# Fitting a three-helix minibinder to a TerB family protein

The surface this binder covers is a patch of neighbouring helices and an adjoining loop on a TerB family tellurite resistance protein from Cytophagales. The target sequence may be just one domain of that protein.

Target: MEDNIKNHLKALIQLSIIDRDFGQPEKSYVYTIGKANRVPEKEIDVLVGEVLNTKENSEVNFQGLLSEERFDYLYDVIQLMKIDGEVFLTEIRYCEDVAEKLGYDKKVVKKMSSRIYGDPSITGNREALMKEANKYLNK

Starting binder, 81 residues: NMSDAERRRKLKELAREMRELVKKILQAKESELEELANELERALEEFIALAKGTKFWDKFNPIIAIVSPLIYYVRKRLRAQ

Computed backbone of the complex, before any changes:
């Protein structure tokens, strides 16, 4: 079936281009996360090309996620959304869609948004953030 | 009593160091990752200590935004061993 990390990268790329061009901060973020998770650069290039060539956002889906994986992906999309300091409603809506696909109630995005920053030096204790987010997991 | 010019020089030097450590980590063997991640974290902490509360703090450095998730995912991988 589809690879969860590749679907995560696809979601990050889609978020990056919602209201702007695929810029250097977002590009660097996506490639770093992909490479840190052992995705070869050529495969990331393919995913970028697929997203940039589509006329609409394709749906991303996940299967068999562990709890930590759900939170890691939620964290990454919220941090990317805030990376340049301005957040648009369309980006919030997209993050809410991703959160639901990760198994959370979409309200988790607004709850966590004030505590996860684009500048990671400001973001609070990650373990505490995961515990708070887990309150929003759907059963 | 550090001058702005001296502070900028040190911050540029730290940013260069962090970029090199990122490259090393992305190419490193599993046995090298823990030490490299520790070095990268120390460089990040020093950068923050020099930049926070100064006019340089408001300049968001793209490399800083990349460094934290890299450290996180590397350490996550090491914990799973």
């Amino acid at each position: 079936m589809e690879d969860n990390i590749k679907n995560h990268l696809k979601a990050l790329i889609q978020l990056s281009i919602i209201d702007r061009d695929f810029g250097q901060p977002e590009k660097s973020y996506v490639y770093t996360i992909g490479k840190a998770n052992r995705v070869p650069e050529k495969e990331i290039d393919v995913l970028v090309g697929e997203v940039l060539n589509t006329k609409e956002n394709s749906e991303v889906n996940f299967q068999g996620l562990l709890s930590e994986e759900r939170f890691d992906y939620l964290y990454d999309v919220i941090q990317l959304m805030k990376i340049d300091g301005e957040v648009f409603l369309t980006e919030i809506r997209y993050c809410e869609d991703v959160a639901e696909k990760l198994g959370y109630d979409k309200k988790v995005v607004k709850k966590m948004s004030s505590r996860i920053y684009g500048d990671p030096s400001i973001t609070g204790n990650r373990e505490a953030l995961m515990k708070e987010a887990n309150k929003y997991l759907n059963k | 009593n550090m001058s702005d010019a001296e502070r900028r020089r040190k911050l540029k030097e730290l940013a260069r160091e962090m970029r090199e450590l990122v490259k090393k980590i992305l190419q490193a063997k599993e046995s090298e990752l823990e030490e490299l991640a520790n070095e990268l974290e120390r460089a990040l902490e020093e950068f923050i200590a020099l930049a926070k509360g100064t006019k340089f703090w408001d300049k968001f450095n793209p490399i800083i935004a990349i460094v934290s998730p890299l450290i996180y995912y590397v350490r996550k991988r090491l914990r799973a061993q």

All structures and binding outcomes here come from computation, with no experimental data behind them. Each mutant is built on and compared with the baseline, meaning the best design so far. Changes are always in the binder, and I mark the target's residues as such because some numbers overlap.

## Helix 1 and the long face of helix 3

L26F enlarges a helix 1 leucine that rests against the target's K35. The change is predicted to be tolerated, with no real gain, and is not kept. The ring reaches the target's T32 as well as K35, but that extra surface seems to be worth little.

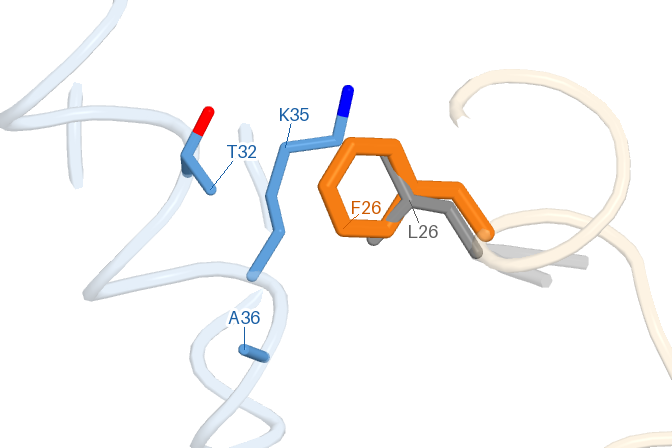
L26F beside target T32, K35 and A36, with the old side chain gray, the new one orange and target residues blue. Each close-up shows one of several predicted models, with close polar atoms joined by dashes; the text follows the consensus of the predictions, so the two can differ.

The next mutant combines E30R, S68R, L70K and Y72E. In helix 2, E30 forms a salt bridge with target R38. In helix 3, S68 touches target P120, L70 lies on target T32, and Y72 hydrogen-bonds to target E68 and D72 while packing against D72 and R126. This mutant ranks far worse, and no reliable pose emerges. Facing an arginine with another arginine, or putting charges on packing positions, could each hurt, but the effects can't be separated.

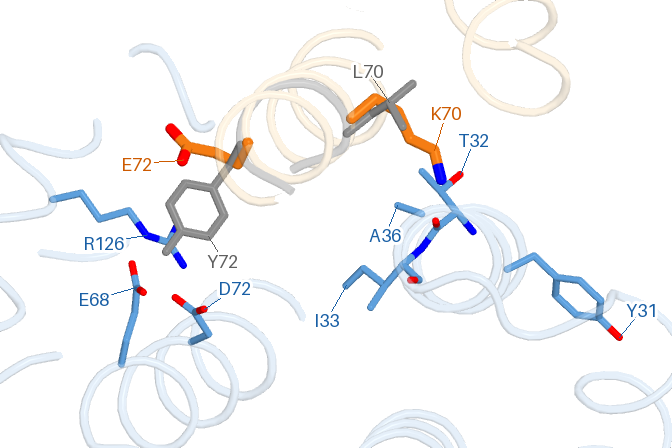
Y72E and L70K, overlaid on the baseline pose, near target T32, E68, D72 and R126.

L26V, F60I, A65P and R77Y also come together. L26 leans on target K35, F60 has no consistent contact, A65 sits against target I83, and R77 hydrogen-bonds to the backbone of target A36, next to R38. The result is expected to be a much weaker binder. Its placement is uncertain, so I can only suspect A65P, since proline within a helix removes a backbone hydrogen bond.

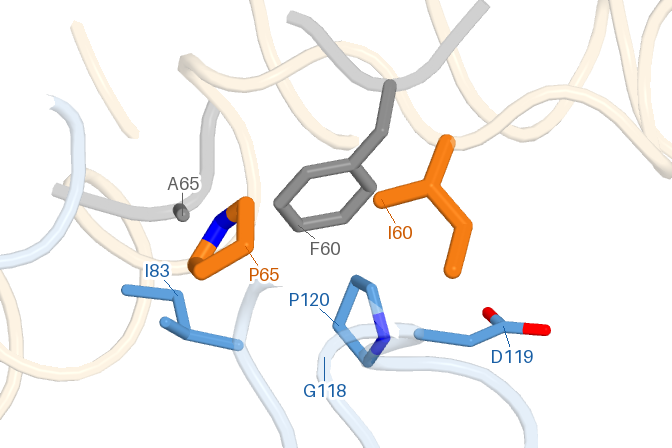
A65P and F60I with target I83 and G118 to P120.

N61Y puts an aromatic ring on helix 3 where the asparagine makes no lasting contact. It ranks far better and becomes the baseline. The tyrosine packs against target I83, Y117 and P120 and hydrogen-bonds to Q79. Nearby, binder W57 and D58 now engage target Y117, and binder K52 bonds to the backbone of target G118. The ring probably fills an unused hydrophobic patch and helps seat this whole end of the binder.

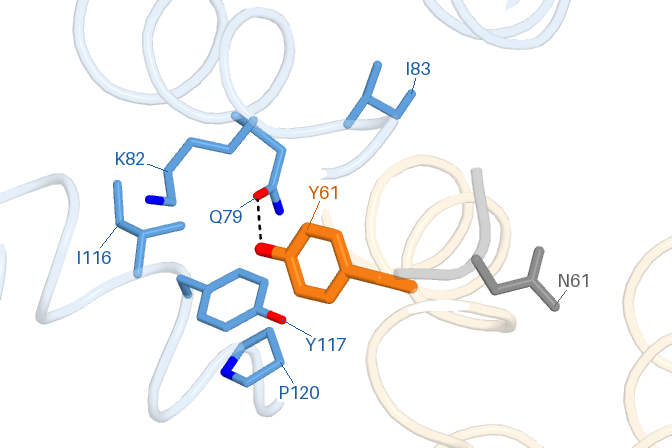
N61Y among target Q79, I83, Y117 and P120, with the earlier binder overlaid on the new pose.

## Helix 3 and the target's acidic patch

D58I, P69F, Y73H and K76L all fall on helix 3. D58 hydrogen-bonds to target Y117, P69 touches target I33, and K76 pairs with target D72. Binder Y73 spans target I33, A36, N37 and D72 and hydrogen-bonds to D76. The set is predicted to be severely damaging, leaving no trustworthy pose. Lost polar partners or crowding at position 69 are plausible causes, though neither is isolated.

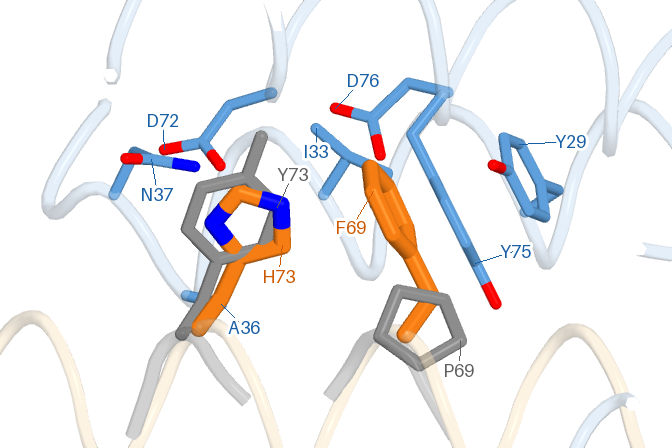
Y73H and P69F, overlaid on the baseline pose, near target Y29, I33, N37 and D76.

Y72E on its own replaces the tyrosine that bonds to target E68 and D72 and lies against R126. The mutant is expected to be a far weaker binder. The glutamate does form a salt bridge with target R126, but it also sits close to both acids. Trading the ring and its hydrogen bonds for charge repulsion apparently costs much more than the bridge returns.

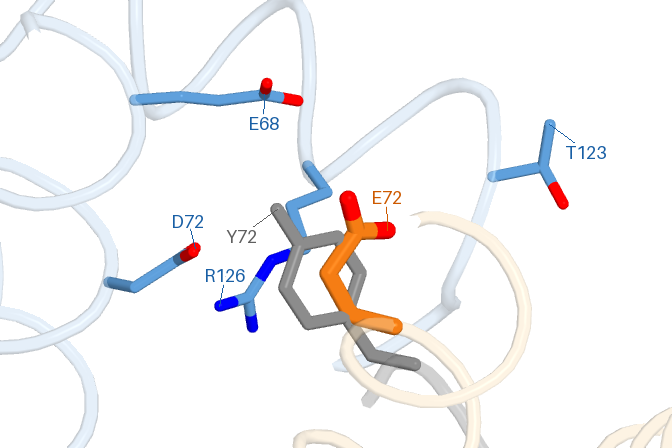
Y72E with target E68, D72 and R126.

Y73V shortens the neighbouring tyrosine, which reaches from target I33 across to D76. This one ranks worse. Valine touches only target A36, and binder Y61 also loses contact with target I83. The lost packing and D76 hydrogen bond are a likely cost, at least with the surrounding binder residues left as they are.

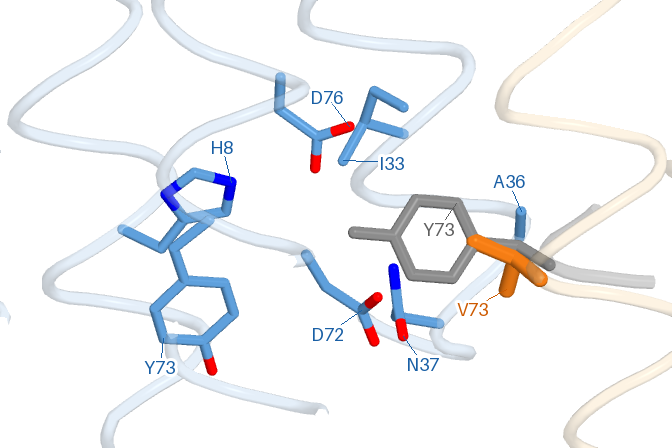
Y73V with target I33, A36, N37 and D76.

## Around the target's I83 and P120 loop

P62L swaps a helix 3 proline that nestles against target P25 and I83. It is predicted to be damaging. Leucine keeps both partners, but binder Y61 comes off target I83 and binder E41 off target I122. Perhaps the larger side chain nudges the helix, though the local contacts don't settle it.

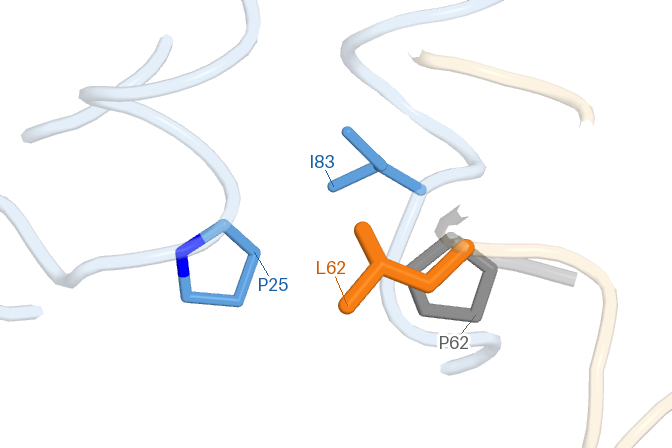
P62L with target P25 and I83.

I64K introduces a charge where a helix 3 isoleucine rests on target P120. The model expects a weaker binder. Lysine still touches P120, so the contacts explain little, but a branched hydrocarbon may suit the proline ring better than a flexible, charged chain.

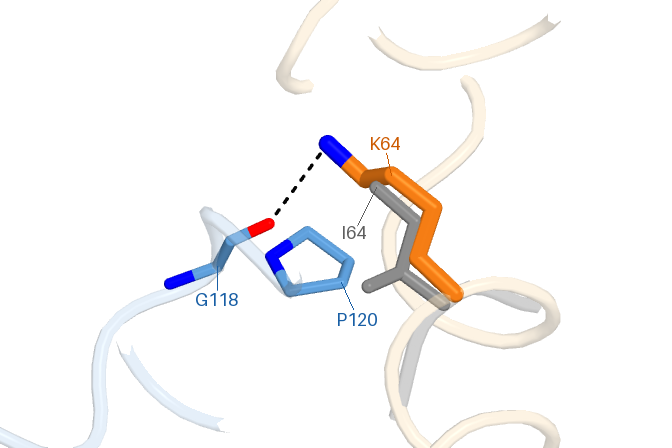
I64K with target G118 and P120.

Next come E30D, I48K, Y61F and Y72D. E30 pairs with target R38, I48 in helix 2 grazes target P120, Y61 bonds to target Q79 from its hydrophobic patch, and Y72 bonds to target E68 and D72. The combination ranks far worse and has no dependable pose. Y72D is a reasonable suspect given Y72E, so this says little about whether Y61 needs its hydroxyl.

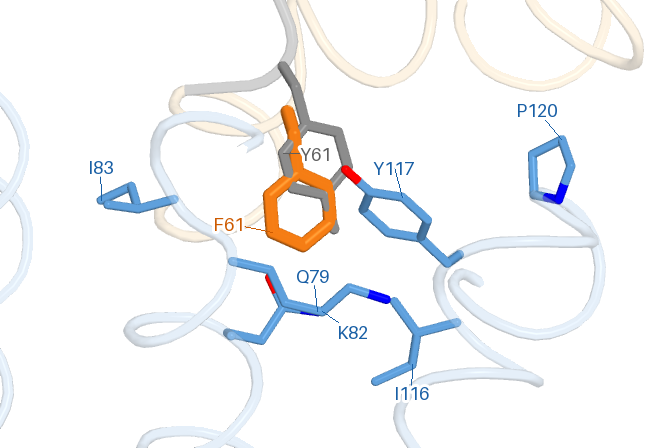
Y61F among target Q79, I83, Y117 and P120.

E45S trims a helix 2 glutamate that only brushes target I122. The ranking hardly moves, and the baseline stays. Serine makes no regular contact, which suggests this position contributes little.

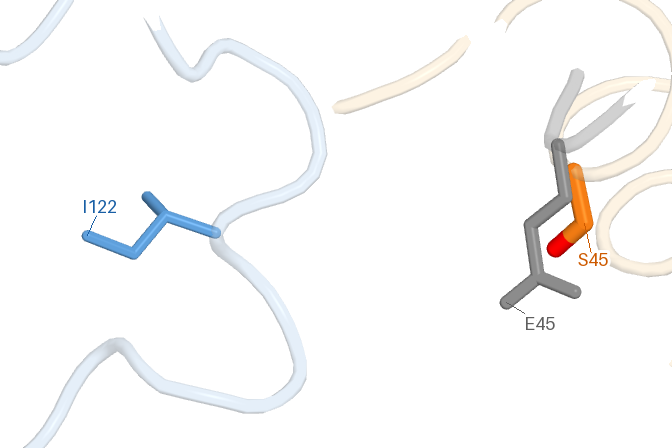
E45S near target I122.

S68E lengthens a helix 3 serine that just skims target Y75 and P120. The change is predicted to be advantageous and joins N61Y in the baseline. The glutamate hydrogen-bonds to target Y75, Q79 and S121, as well as to the backbone of S121 and I122, and packs along the loop. Exposed backbone NH groups make good partners for a carboxylate, and serine was probably too short to use them.

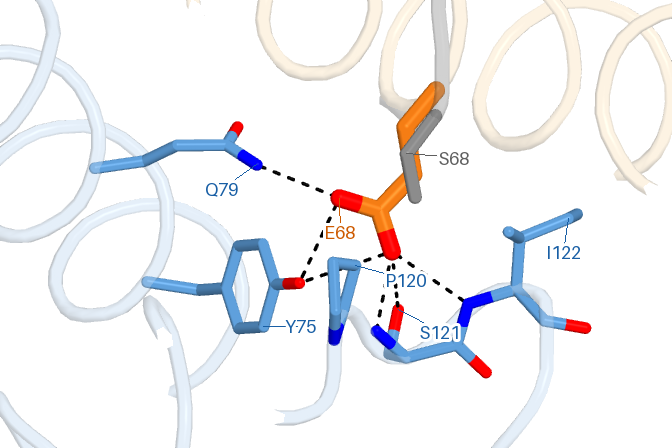
S68E with target Y75, Q79 and P120 to I122.

## Facing the target's S28 to R38 stretch

L26F returns on this baseline, again replacing the leucine against target K35. It ranks about the same and is set aside. As before, the ring adds a contact with target T32 that appears to bring no benefit.

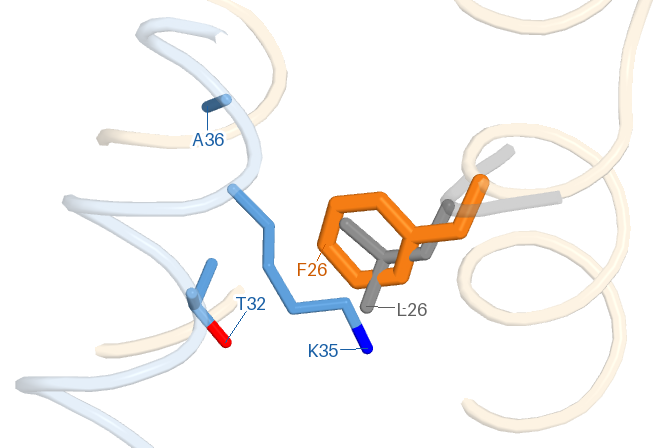
L26F with target T32, K35 and A36.

D58N, P69A, L70V and Y73T alter the residue bonded to target Y117, those resting on target I33 and T32, and the tyrosine bonded to target D76. Together they are predicted to be tolerated, and the baseline is unchanged. N58 keeps its bond, A69 and V70 make only light contact, and T73 touches just target A36. Meanwhile the backbone of binder L26 and A28 picks up hydrogen bonds to target R38. That may offset the losses, and it shows that Y73 can be spared in some settings.

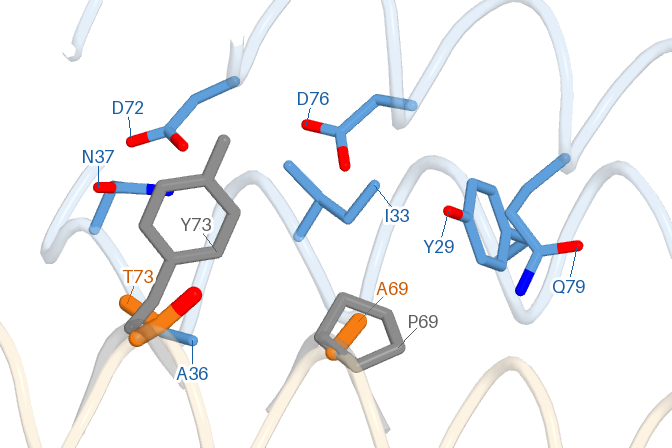
Y73T and P69A with target Y29, I33, A36 and D76.

Another mutant carries V22K, L26F, E30D and P69A. V22 in helix 1 has no stable contact, L26 lies on target K35, E30 pairs with target R38, and P69 touches target I33. It is expected to be a stronger binder, so all four changes enter the baseline. K22 hydrogen-bonds to target S28 and T32, F26 covers T32 and K35, D30 keeps the salt bridge, and A69 fits against Y29 and I33. The lysine's new bonds or a more regular helix without proline could explain the gain. Only L26F has been tested alone, and it was neutral.

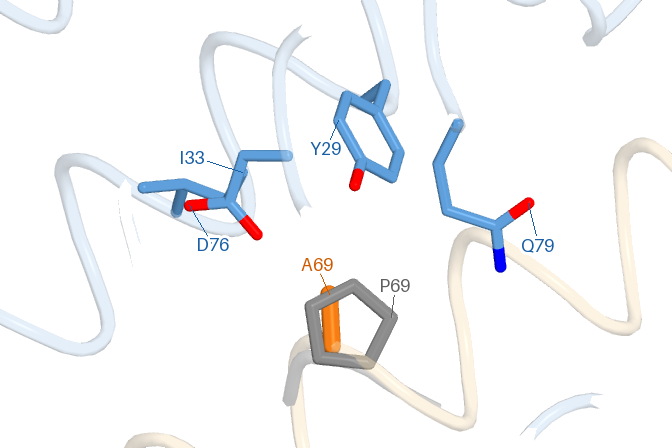
P69A with target Y29, I33, D76 and Q79.

## Along the target's Y117 to R126 stretch

K52F changes a binder loop lysine that bonds to the backbone of target G118 and forms a salt bridge with D119. It ranks level with the baseline and is not adopted. The ring settles on target P120, while binder Y61 and E68 lose their contact with that proline. One set of interactions seems simply to replace another.

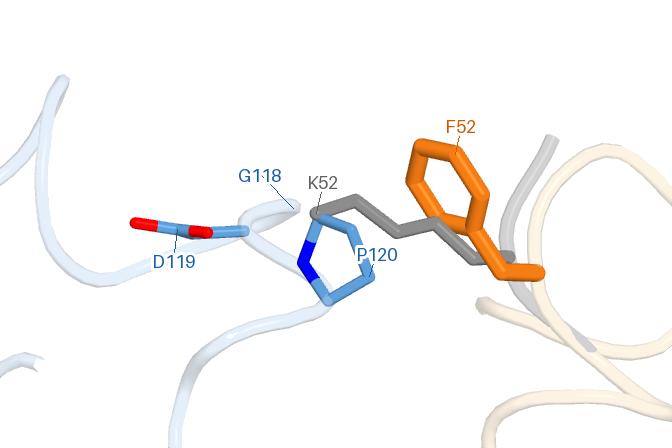
K52F with target G118, D119 and P120.

D30H, D58R, E68W and Y72K replace the binder's partners for target R38, Y117, the Y75 and S121 site, and the acidic patch, respectively. The mutant is predicted to be highly damaging. Its pose shifts: H30 and R58 have no steady partners, W68 touches only target P120, and K72 pairs with target D76. Dismantling several polar anchors at once is the likely cause, with no single change identifiable as the culprit.

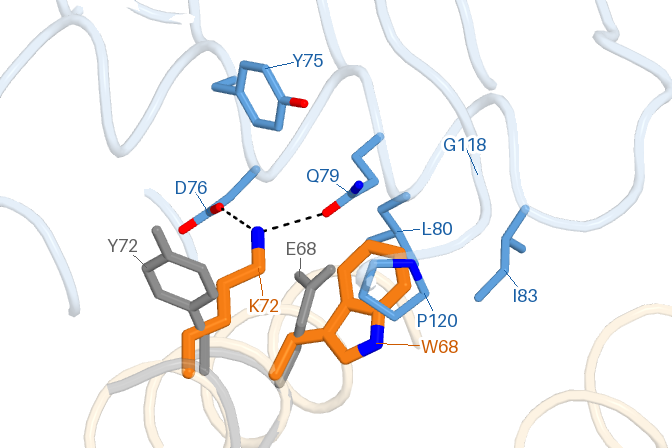
E68W and Y72K near target Y75, D76, Q79 and P120, with the earlier binder overlaid on the new pose.

## What this surface asks of a binder

The best design carries V22K, L26F, E30D, N61Y, S68E and P69A. It ranks far better than the start, and its interface is predicted with confidence.

Final binder: NMSDAERRRKLKELAREMRELKKKIFQAKDSELEELANELERALEEFIALAKGTKFWDKFYPIIAIVEALIYYVRKRLRAQ

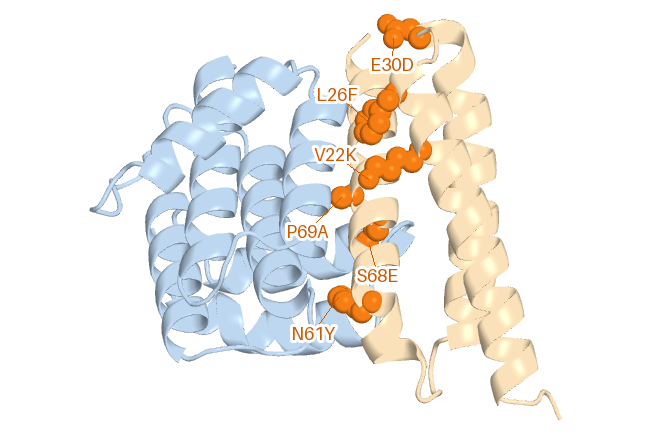
The final complex, with the target pale blue, the binder pale orange and side chains that differ from the start as orange spheres.

The predictions favor an interface carried by helix 3. Position 61 suits a tyrosine against target Q79, Y117 and P120. Position 68 suits a glutamate that reaches target Y75, Q79 and the loop backbone. Position 72 does best as tyrosine, hydrogen-bonding to the target's acids while packing on R126. Proline at 62 is preferred to leucine, and isoleucine at 64 to lysine. Tyrosine is the safer choice at 73, although threonine passes alongside other changes.

Around that core, the best model has lysine at 22 for target S28 and T32, an acid at 30 for target R38, and alanine at 69, though none is tested alone. Positions 26, 45 and 52 accept the substitutions tried singly. The predictions argue against an acid at 72 and against replacing several established contacts at once, especially the polar ones.